# Minibinder design against a Bacillaceae helix-turn-helix transcriptional regulator

The target is a helix-turn-helix transcriptional regulator from Bacillaceae.

Target sequence: MADLKDRLRELRKKYKLTQKDVGMFLGVSESAYGYYEQGRNEPSIESIRRLSNKYGVSPAYILGETSNPTNNELNKNTEETYDPISYLNEHFEKLGVKDAGFYDYEKWKHLNREEVEDVIKHFEFVLHKAEQRKKGK

Starting binder sequence: SEEARLEALFQRHLDELEDILYRYLNATGEEDVYELKKQIMETANKIVDVVLQLRAARERRAAQ

Folding the sequences together gives this model.
């Protein structure tokens, strides 16, 4: 089974980043990040959250707890506390879109749930239209 | 009006998103997919900005 160190390496290479690039993003040295990919040290929970956001995959996927990068099983009990980042990541992962580090959290955090749902509904409709164009009908 | 202009902008960004999504669905290279994901997210950020501006404009009208 793939584990944390394997997932970190795969994601970094997928986005064509150096270990130095990811270290700088996390606020650690290149060698400290390299130890994560060697399985010698584990990144902090905050580092895992930042990488999840950067790569557009769930924390569970990074930790090796699931094989599906869009699996959001950890986020199903947020009815009392609305978290726009988790909610949006769940829906964009279902659409096959992942945050590549250009996510504008400062804007999305101001939406209420109804507005987020409306935006997602429009994205789904537009995605359906794009899919019809691909089919040639 | 300000609301009409923002509604037109909202639709314009949706039209742009449709084209980007069409290209994303047809993309085969890792570099192309990455760049198109960036464009999807950038357009999504613009749509959210318009939603926030529409809410503000509608609230101003309702307060009159």
């Amino acid at each position: 089974m793939a584990d944390l160190k394997d997932r970190l390496r795969e994601l970094r290479k997928k986005y064509k980043l150096t270990q130095k690039d990811v270290g700088m993003f996390l606020g650690v040295s290149e060698s400290a990040y390299g130890y994560y990919e060697q399985g010698r040290n584990e990144p902090s929970i905050e580092s895992i959250r930042r990488l999840s956001n950067k790569y557009g995959v769930s924390p569970a996927y990074i930790l090796g707890e699931t094989s599906n990068p869009t699996n959001n099983e950890l986020n199903k009990n947020t009815e009392e506390t609305y978290d726009p980042i988790s909610y949006l990541n769940e829906h964009f992962e279902k659409l096959g879109v992942k945050d590549a580090g250009f996510y504008d959290y400062e804007k999305w955090k101001h939406l209420n749930r109804e507005e987020v749902e409306d935006v997602i509904k429009h994205f789904e409709f537009v995605l359906h239209k794009a899919e019809q164009r691909k089919k040639g009908k | 009006s300000e609301e009409a202009r923002l509604e037109a902008l909202f639709q314009r960004h949706l039209d742009e998103l449709e084209d980007i999504l069409y290209r994303y669905l047809n993309a085969t290279g890792e570099e192309d997919v990455y760049e198109l994901k960036k464009q999807i997210m950038e357009t999504a950020n613009k749509i959210v900005d318009v939603v926030l501006q529409l809410r503000a404009a509608r609230e101003r009208r309702a307060a009159q």

All structures and binding effects described here come from prediction, not from experiment.

## The middle of the binder's helices

Trial 1 puts tyrosine in place of Leu21, on the binder's first helix, and the predicted effect is neutral. Leucine rests against target Val126 and Leu127, while tyrosine keeps Leu127 and exchanges Val126 for Ala130. One nonpolar contact appears simply to replace another. The starting design remains the parent, the best design so far and the basis for the next trial.

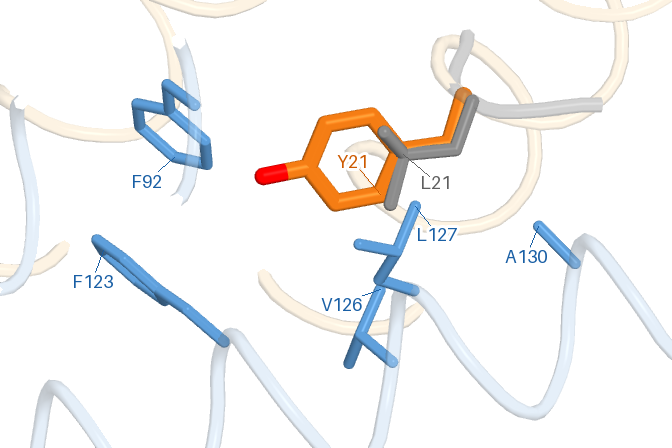
Tyrosine (orange) in place of binder Leu21 (gray), with target residues including Val126, Leu127 and Ala130 in blue. Throughout, dashed lines are the polar contacts of just the one model drawn; some don't hold up in repeat predictions, and the text doesn't count them.

Trial 2 places arginine at both Glu30 and Ala44 on the second helix, with no clear change in predicted binding. Position 30 has no stable target contact in either form. Ala44 touches target Trp108 and Phe123; arginine keeps Phe123, leaves Trp108 and hydrogen bonds to the backbone of Ala100. Binder Asn45 meanwhile loses its hydrogen bond to Trp108, so gains and losses may cancel. Neither substitution is kept.

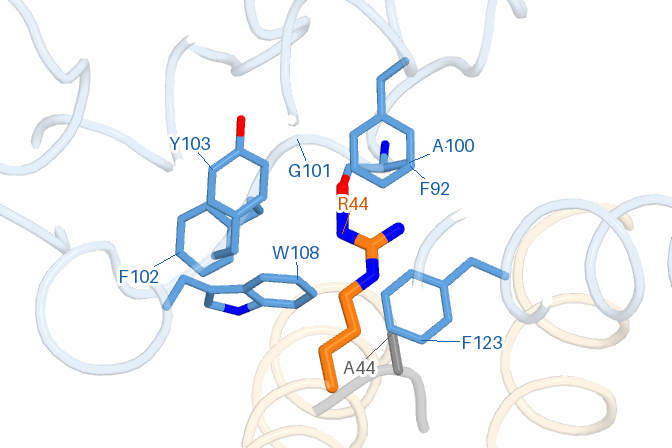
Arginine in place of binder Ala44, near target Ala100, Trp108 and Phe123.

In trial 3, glutamine in place of Glu42 has a neutral predicted effect. Neither side chain holds a contact with the target, which probably explains why the charge matters little. The parent stands.

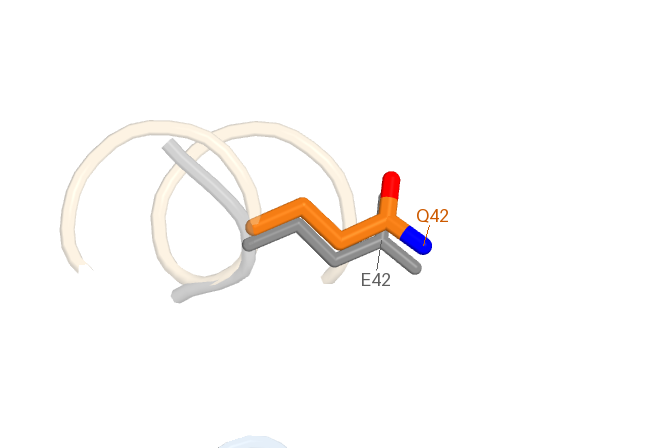
Glutamine in place of binder Glu42, with no target residue near enough to be drawn.

## The target's basic side chains and aromatic patch

Trial 4 combines lysine in place of Glu18 with glutamate in place of Leu52. The predicted effect is strongly negative, and the binder can no longer be placed with confidence. In the parent, Glu18 forms salt bridges with target Lys129 and Arg133, and Leu52 lies against Lys107, His110 and Leu111. Lysine would bring a positive charge to a positive patch, and glutamate would put a charge where a nonpolar side chain fits. Either could be responsible, and both are dropped.

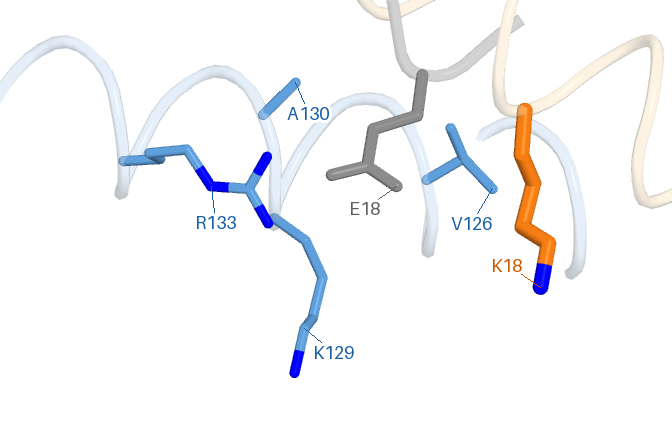
Lysine in place of binder Glu18, with target Val126, Lys129, Ala130 and Arg133.

Trial 5 pairs tyrosine in place of Leu21 with serine in place of Ala44, and the predicted effect is positive. Tyr21 now keeps both of leucine's partners, target Val126 and Leu127, while adding Leu95 and a hydrogen bond to His91. Ser44 keeps Phe123 and exchanges Trp108 for Phe92. Binder Lys37 also gains a salt bridge with target Asp99.

Tyrosine alone was neutral, so the gain needs the serine, either in its own right or through the pairing. One possibility is that serine lets the helices settle so that the tyrosine hydroxyl reaches His91. This design becomes the parent.

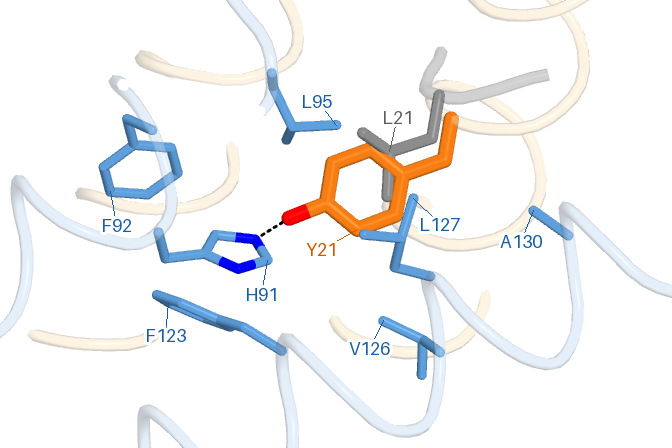
Tyrosine in place of binder Leu21, among target His91, Leu95, Val126 and Leu127.

## Around target Phe92, Phe123 and Val126

Trial 6 tries tyrosine in place of Leu14 and threonine in place of Ile40, with a strongly negative predicted effect. Tyr14 retains leucine's contacts with target His122 and Val126, and adds Phe123 and a hydrogen bond to the Val119 backbone. Thr40, smaller and more polar than isoleucine, keeps Val97 but loses Phe92. The salt bridge from binder Lys37 to Asp99 also disappears. Crowding at 14 or thinner packing at 40 could outweigh the new contacts, and the pair is discarded.

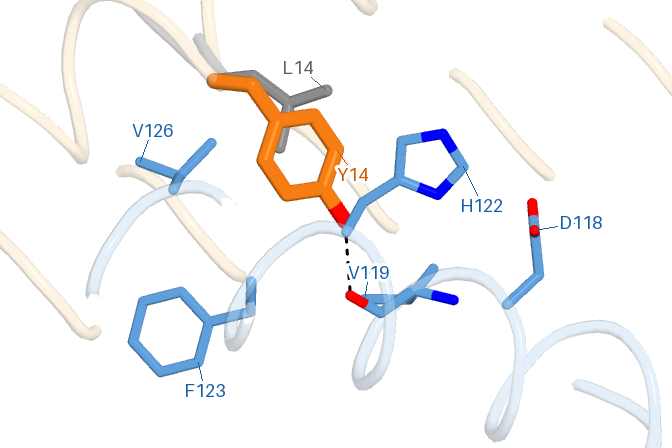
Tyrosine in place of binder Leu14, beside target Val119, His122, Phe123 and Val126.

For trial 7, aspartate replaces Leu17 and serine replaces Met41. Here the predicted effect is large and negative. Leu17 covers target Phe123 and Val126, whereas aspartate reaches only Val126 and brings a charge to a nonpolar surface. Met41 spans Phe92, Tyr103 and Trp108, but serine touches only Phe102 and Tyr103. Both substitutions plausibly weaken the hydrophobic core of the interface, though their shares cannot be separated. Neither is carried forward.

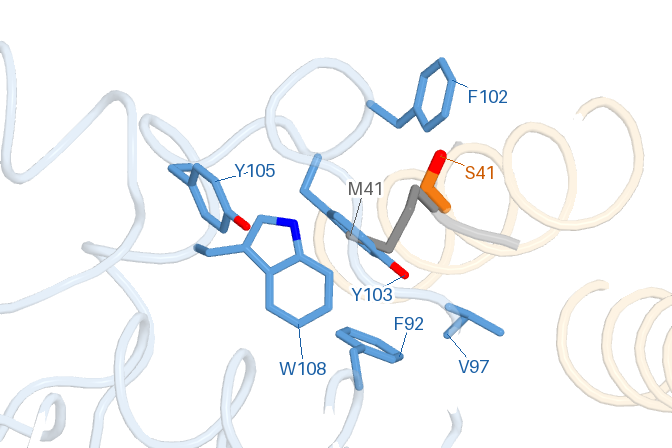
Serine in place of binder Met41, among target Phe92, Phe102, Tyr103 and Trp108.

Leucine in place of Glu18, in trial 8, has a negative predicted effect. The salt bridges to target Lys129 and Arg133 are lost, and the binder shifts, with Leu18 lying against Phe123, Val126 and Leu127. Neighboring binder Asp19 loses its own salt bridge to Arg133. Glutamate thus seems to hold the first helix in register, a role that extra hydrophobic contact does not replace. Glu18 stays.

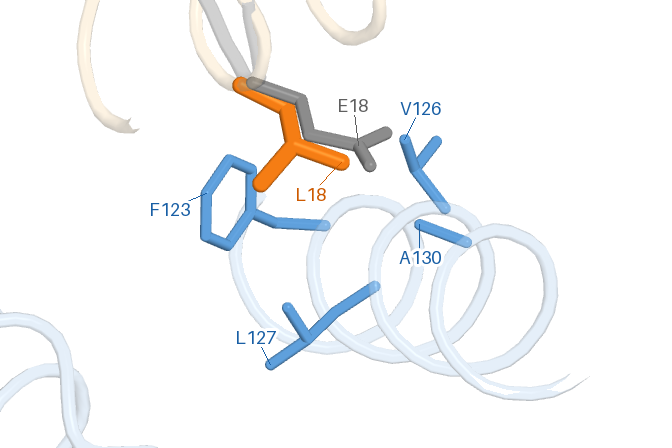
Leucine in place of binder Glu18, with the old binder overlaid on the new pose, near target Phe123, Val126, Leu127 and Ala130.

## Along the binder's second helix

Trial 9 introduces glutamate in place of Ile47 and asparagine in place of Val51, and the predicted effect is strongly negative. Glu47 still meets target Phe123, but now sets a carboxylate against the aromatic ring. Val51 fits against Leu111 and Glu115, whereas asparagine only grazes these and Val119. The likely cost is that polar groups are shielded from water without finding partners, at either position or both. The parent is retained.

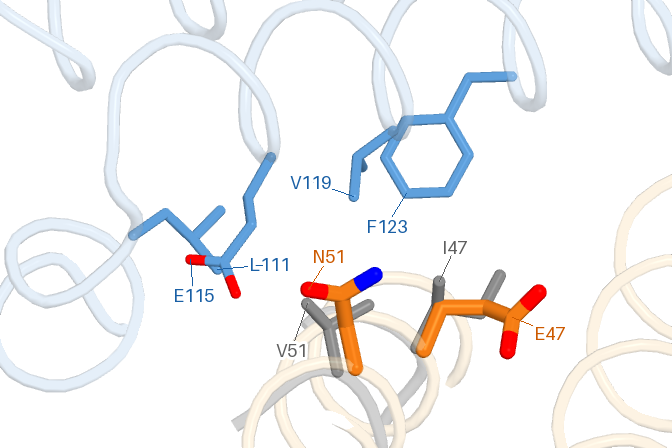
Glutamate and asparagine in place of binder Ile47 and Val51, with target Leu111, Glu115, Val119 and Phe123.

With serine in place of Leu52, trial 10 gives a negative predicted effect. Leucine fills the space beside target Lys107, His110 and Leu111, while serine makes only faint contact with Leu111. Farther away, binder Tyr21 and Tyr24 lose their hold on target Leu95. Position 52 appears to need nonpolar bulk, which would also fit the glutamate result in trial 4. Leucine is kept.

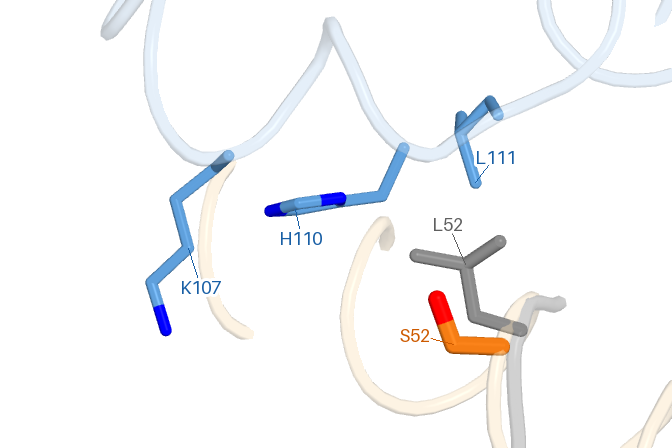
Serine in place of binder Leu52, facing target Lys107, His110 and Leu111.

Trial 11 tests isoleucine in place of Met41, and the predicted effect is neutral. The branched side chain gives up target Phe92 and Trp108, keeps Tyr103, and picks up Val97, Gly101 and Phe102. This broad patch seems to accept more than one hydrophobic shape. The parent keeps its methionine.

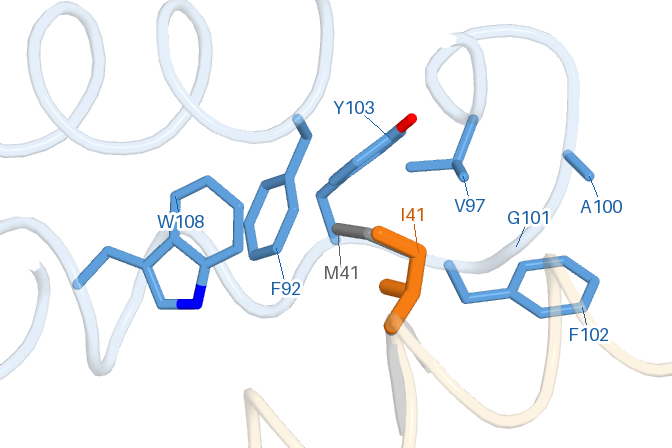
Isoleucine in place of binder Met41, with target Phe92, Val97, Gly101, Phe102, Tyr103 and Trp108.

Glycine takes the place of Asp49 in trial 12, for a positive predicted effect. Aspartate forms a salt bridge with target Lys107, which glycine scarcely reaches. Elsewhere, binder Val51 gains contact with Val119 and binder Lys37 loses contact with Ala100. The contacts do not readily explain the gain, especially as glycine usually destabilizes a helix, although removing the side chain may let this one sit a little differently. Gly49 joins Tyr21 and Ser44 in the new parent.

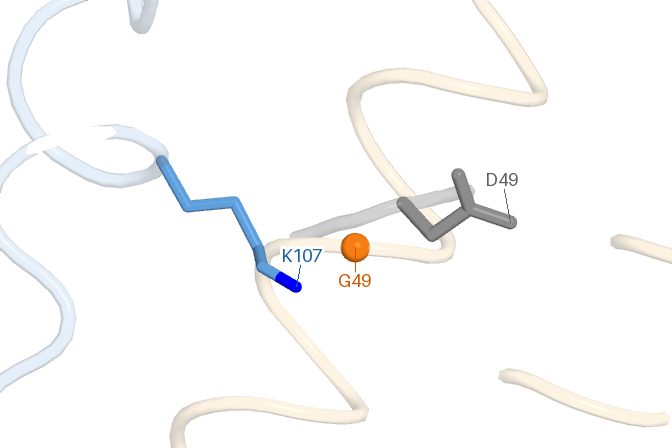
Glycine in place of binder Asp49, next to target Lys107.

Trial 13 uses isoleucine in place of Val33, leaving predicted binding essentially unchanged. Neither residue has a lasting contact with the target, so the extra carbon presumably adds nothing to the interface. The substitution is not adopted.

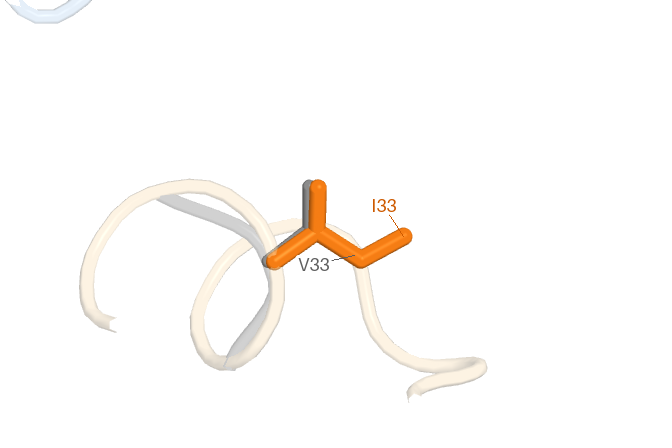
Isoleucine in place of binder Val33, with no target residue within drawing range.

In trial 14, glutamate replaces Arg55, and the predicted effect is negative. Arginine forms a salt bridge with target Glu115 and a hydrogen bond to the backbone of His110. Glutamate makes neither and puts its negative charge close to that of Glu115. Attraction turning into repulsion is the likely cause, and the parent keeps Arg55.

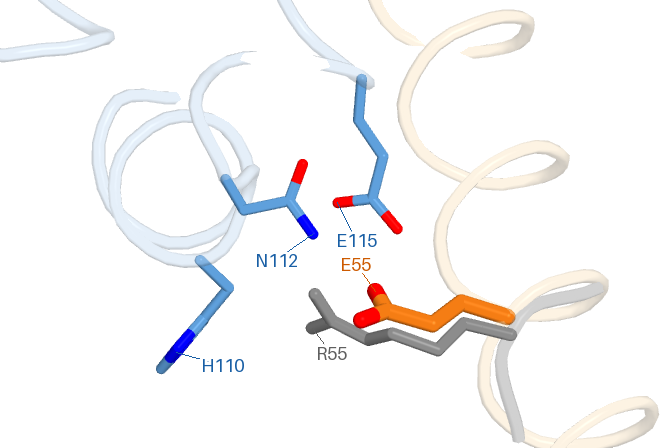
Glutamate in place of binder Arg55, near target His110, Asn112 and Glu115.

A negative predicted effect follows from methionine in place of Val51 in trial 15. Both side chains touch target Leu111, Glu115 and Val119, but binder Lys38 loses Phe102 and binder Met41 loses Trp108. The local contacts offer no explanation, though the longer side chain may nudge the helix away. Together with trial 9, this suggests a site suited to something both compact and nonpolar. Val51 remains.

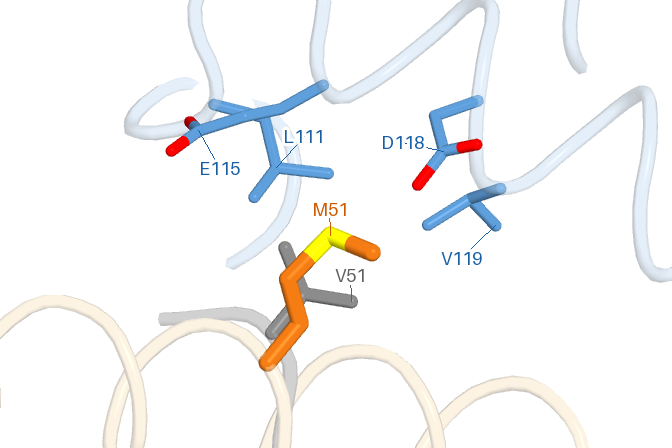
Methionine in place of binder Val51, among target Leu111, Glu115, Asp118 and Val119.

## The binder's first helix and the target's C-terminal helix

Trial 16 puts phenylalanine in place of Leu14 and alanine in place of Leu25. Its predicted effect is strongly negative. Phe14 adds target Val119 and Phe123 to leucine's contacts. Ala25 loses the contacts with Ala130 and Glu131 and the backbone hydrogen bond to Lys134. The binder shifts, and its Tyr21 leaves target Leu95 and Val126. More bulk at one end of the helix and less at the other may tilt it. As in trial 6, the ring at 14 has a companion substitution and cannot be blamed alone. Both leucines stay.

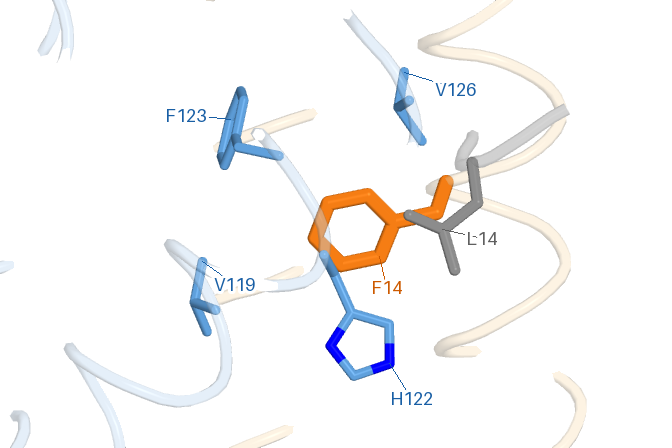
Phenylalanine in place of binder Leu14, against target Val119, His122, Phe123 and Val126.

Trial 17 combines methionine in place of Leu17 with serine in place of Glu18, and the predicted effect is large and negative. Met17 preserves the contacts with target Phe123 and Val126. Ser18 touches only Val126, losing Ala130 and the salt bridges to Lys129 and Arg133. Trial 8 makes the missing glutamate the likelier cause, but methionine may contribute. The parent is unchanged.

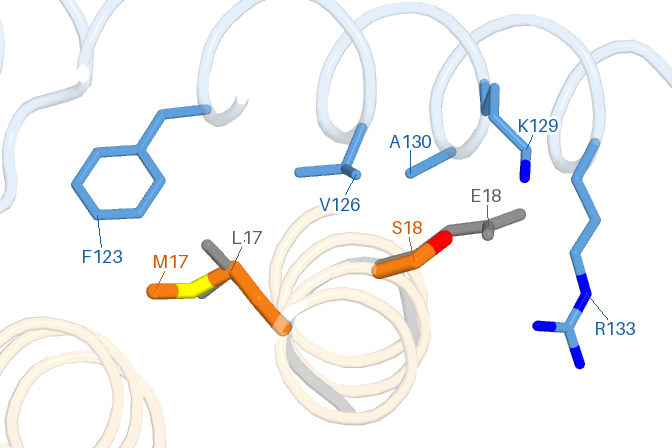
Methionine and serine in place of binder Leu17 and Glu18, with target Phe123, Val126, Lys129, Ala130 and Arg133.

## The whole interface

The best design is the one from trial 12, carrying Tyr21, Ser44 and Gly49. Its predicted binding is far better than that of the starting design, and its interface is modelled with confidence.

Final binder sequence: SEEARLEALFQRHLDELEDIYYRYLNATGEEDVYELKKQIMETSNKIVGVVLQLRAARERRAAQ

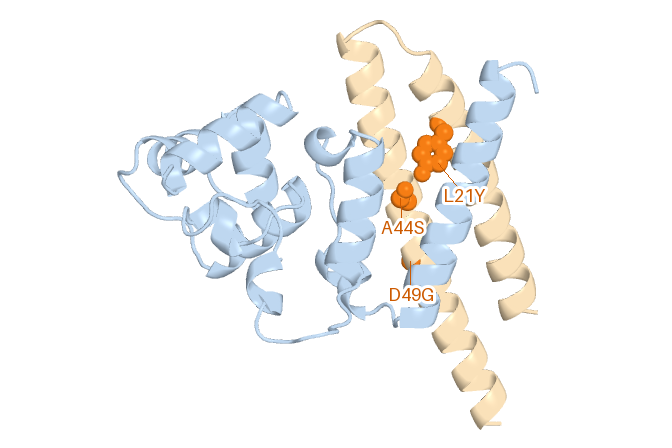
The final complex, with the target in pale blue, the binder in pale orange and the side chains that differ from the start as orange spheres.

The predictions favor a hydrophobic center with matched charges at its edges. On the first helix, binder Leu14, Leu17 and Leu25 cover the target's helix from His122 to Glu131. Tyr21, which reaches target His91 and Leu95, is favored when accompanied by Ser44 beside Phe92 and Phe123. On the second helix, methionine or isoleucine at 41 suits the target's aromatic patch, with Ile40 and Ile47 supplying further nonpolar contact. Compact Val51 and bulkier Leu52 are preferred around target Leu111.

At the edges, the predictions favor glutamate at binder position 18, opposite target Lys129 and Arg133, and arginine at 55, opposite Glu115. Not every salt bridge is worth keeping, since glycine is favored over aspartate at 49. Binder positions 30, 33 and 42 make no stable contact and offered no gain.

The changes to avoid are removing the charge at 18, reversing it at 55, lengthening the side chain at 51 and shrinking the one at 52. Polar residues at 17, 40, 41, 47 and 51, aromatic rings at 14 and alanine at 25 also warrant caution, although the predictions against them come only from paired substitutions.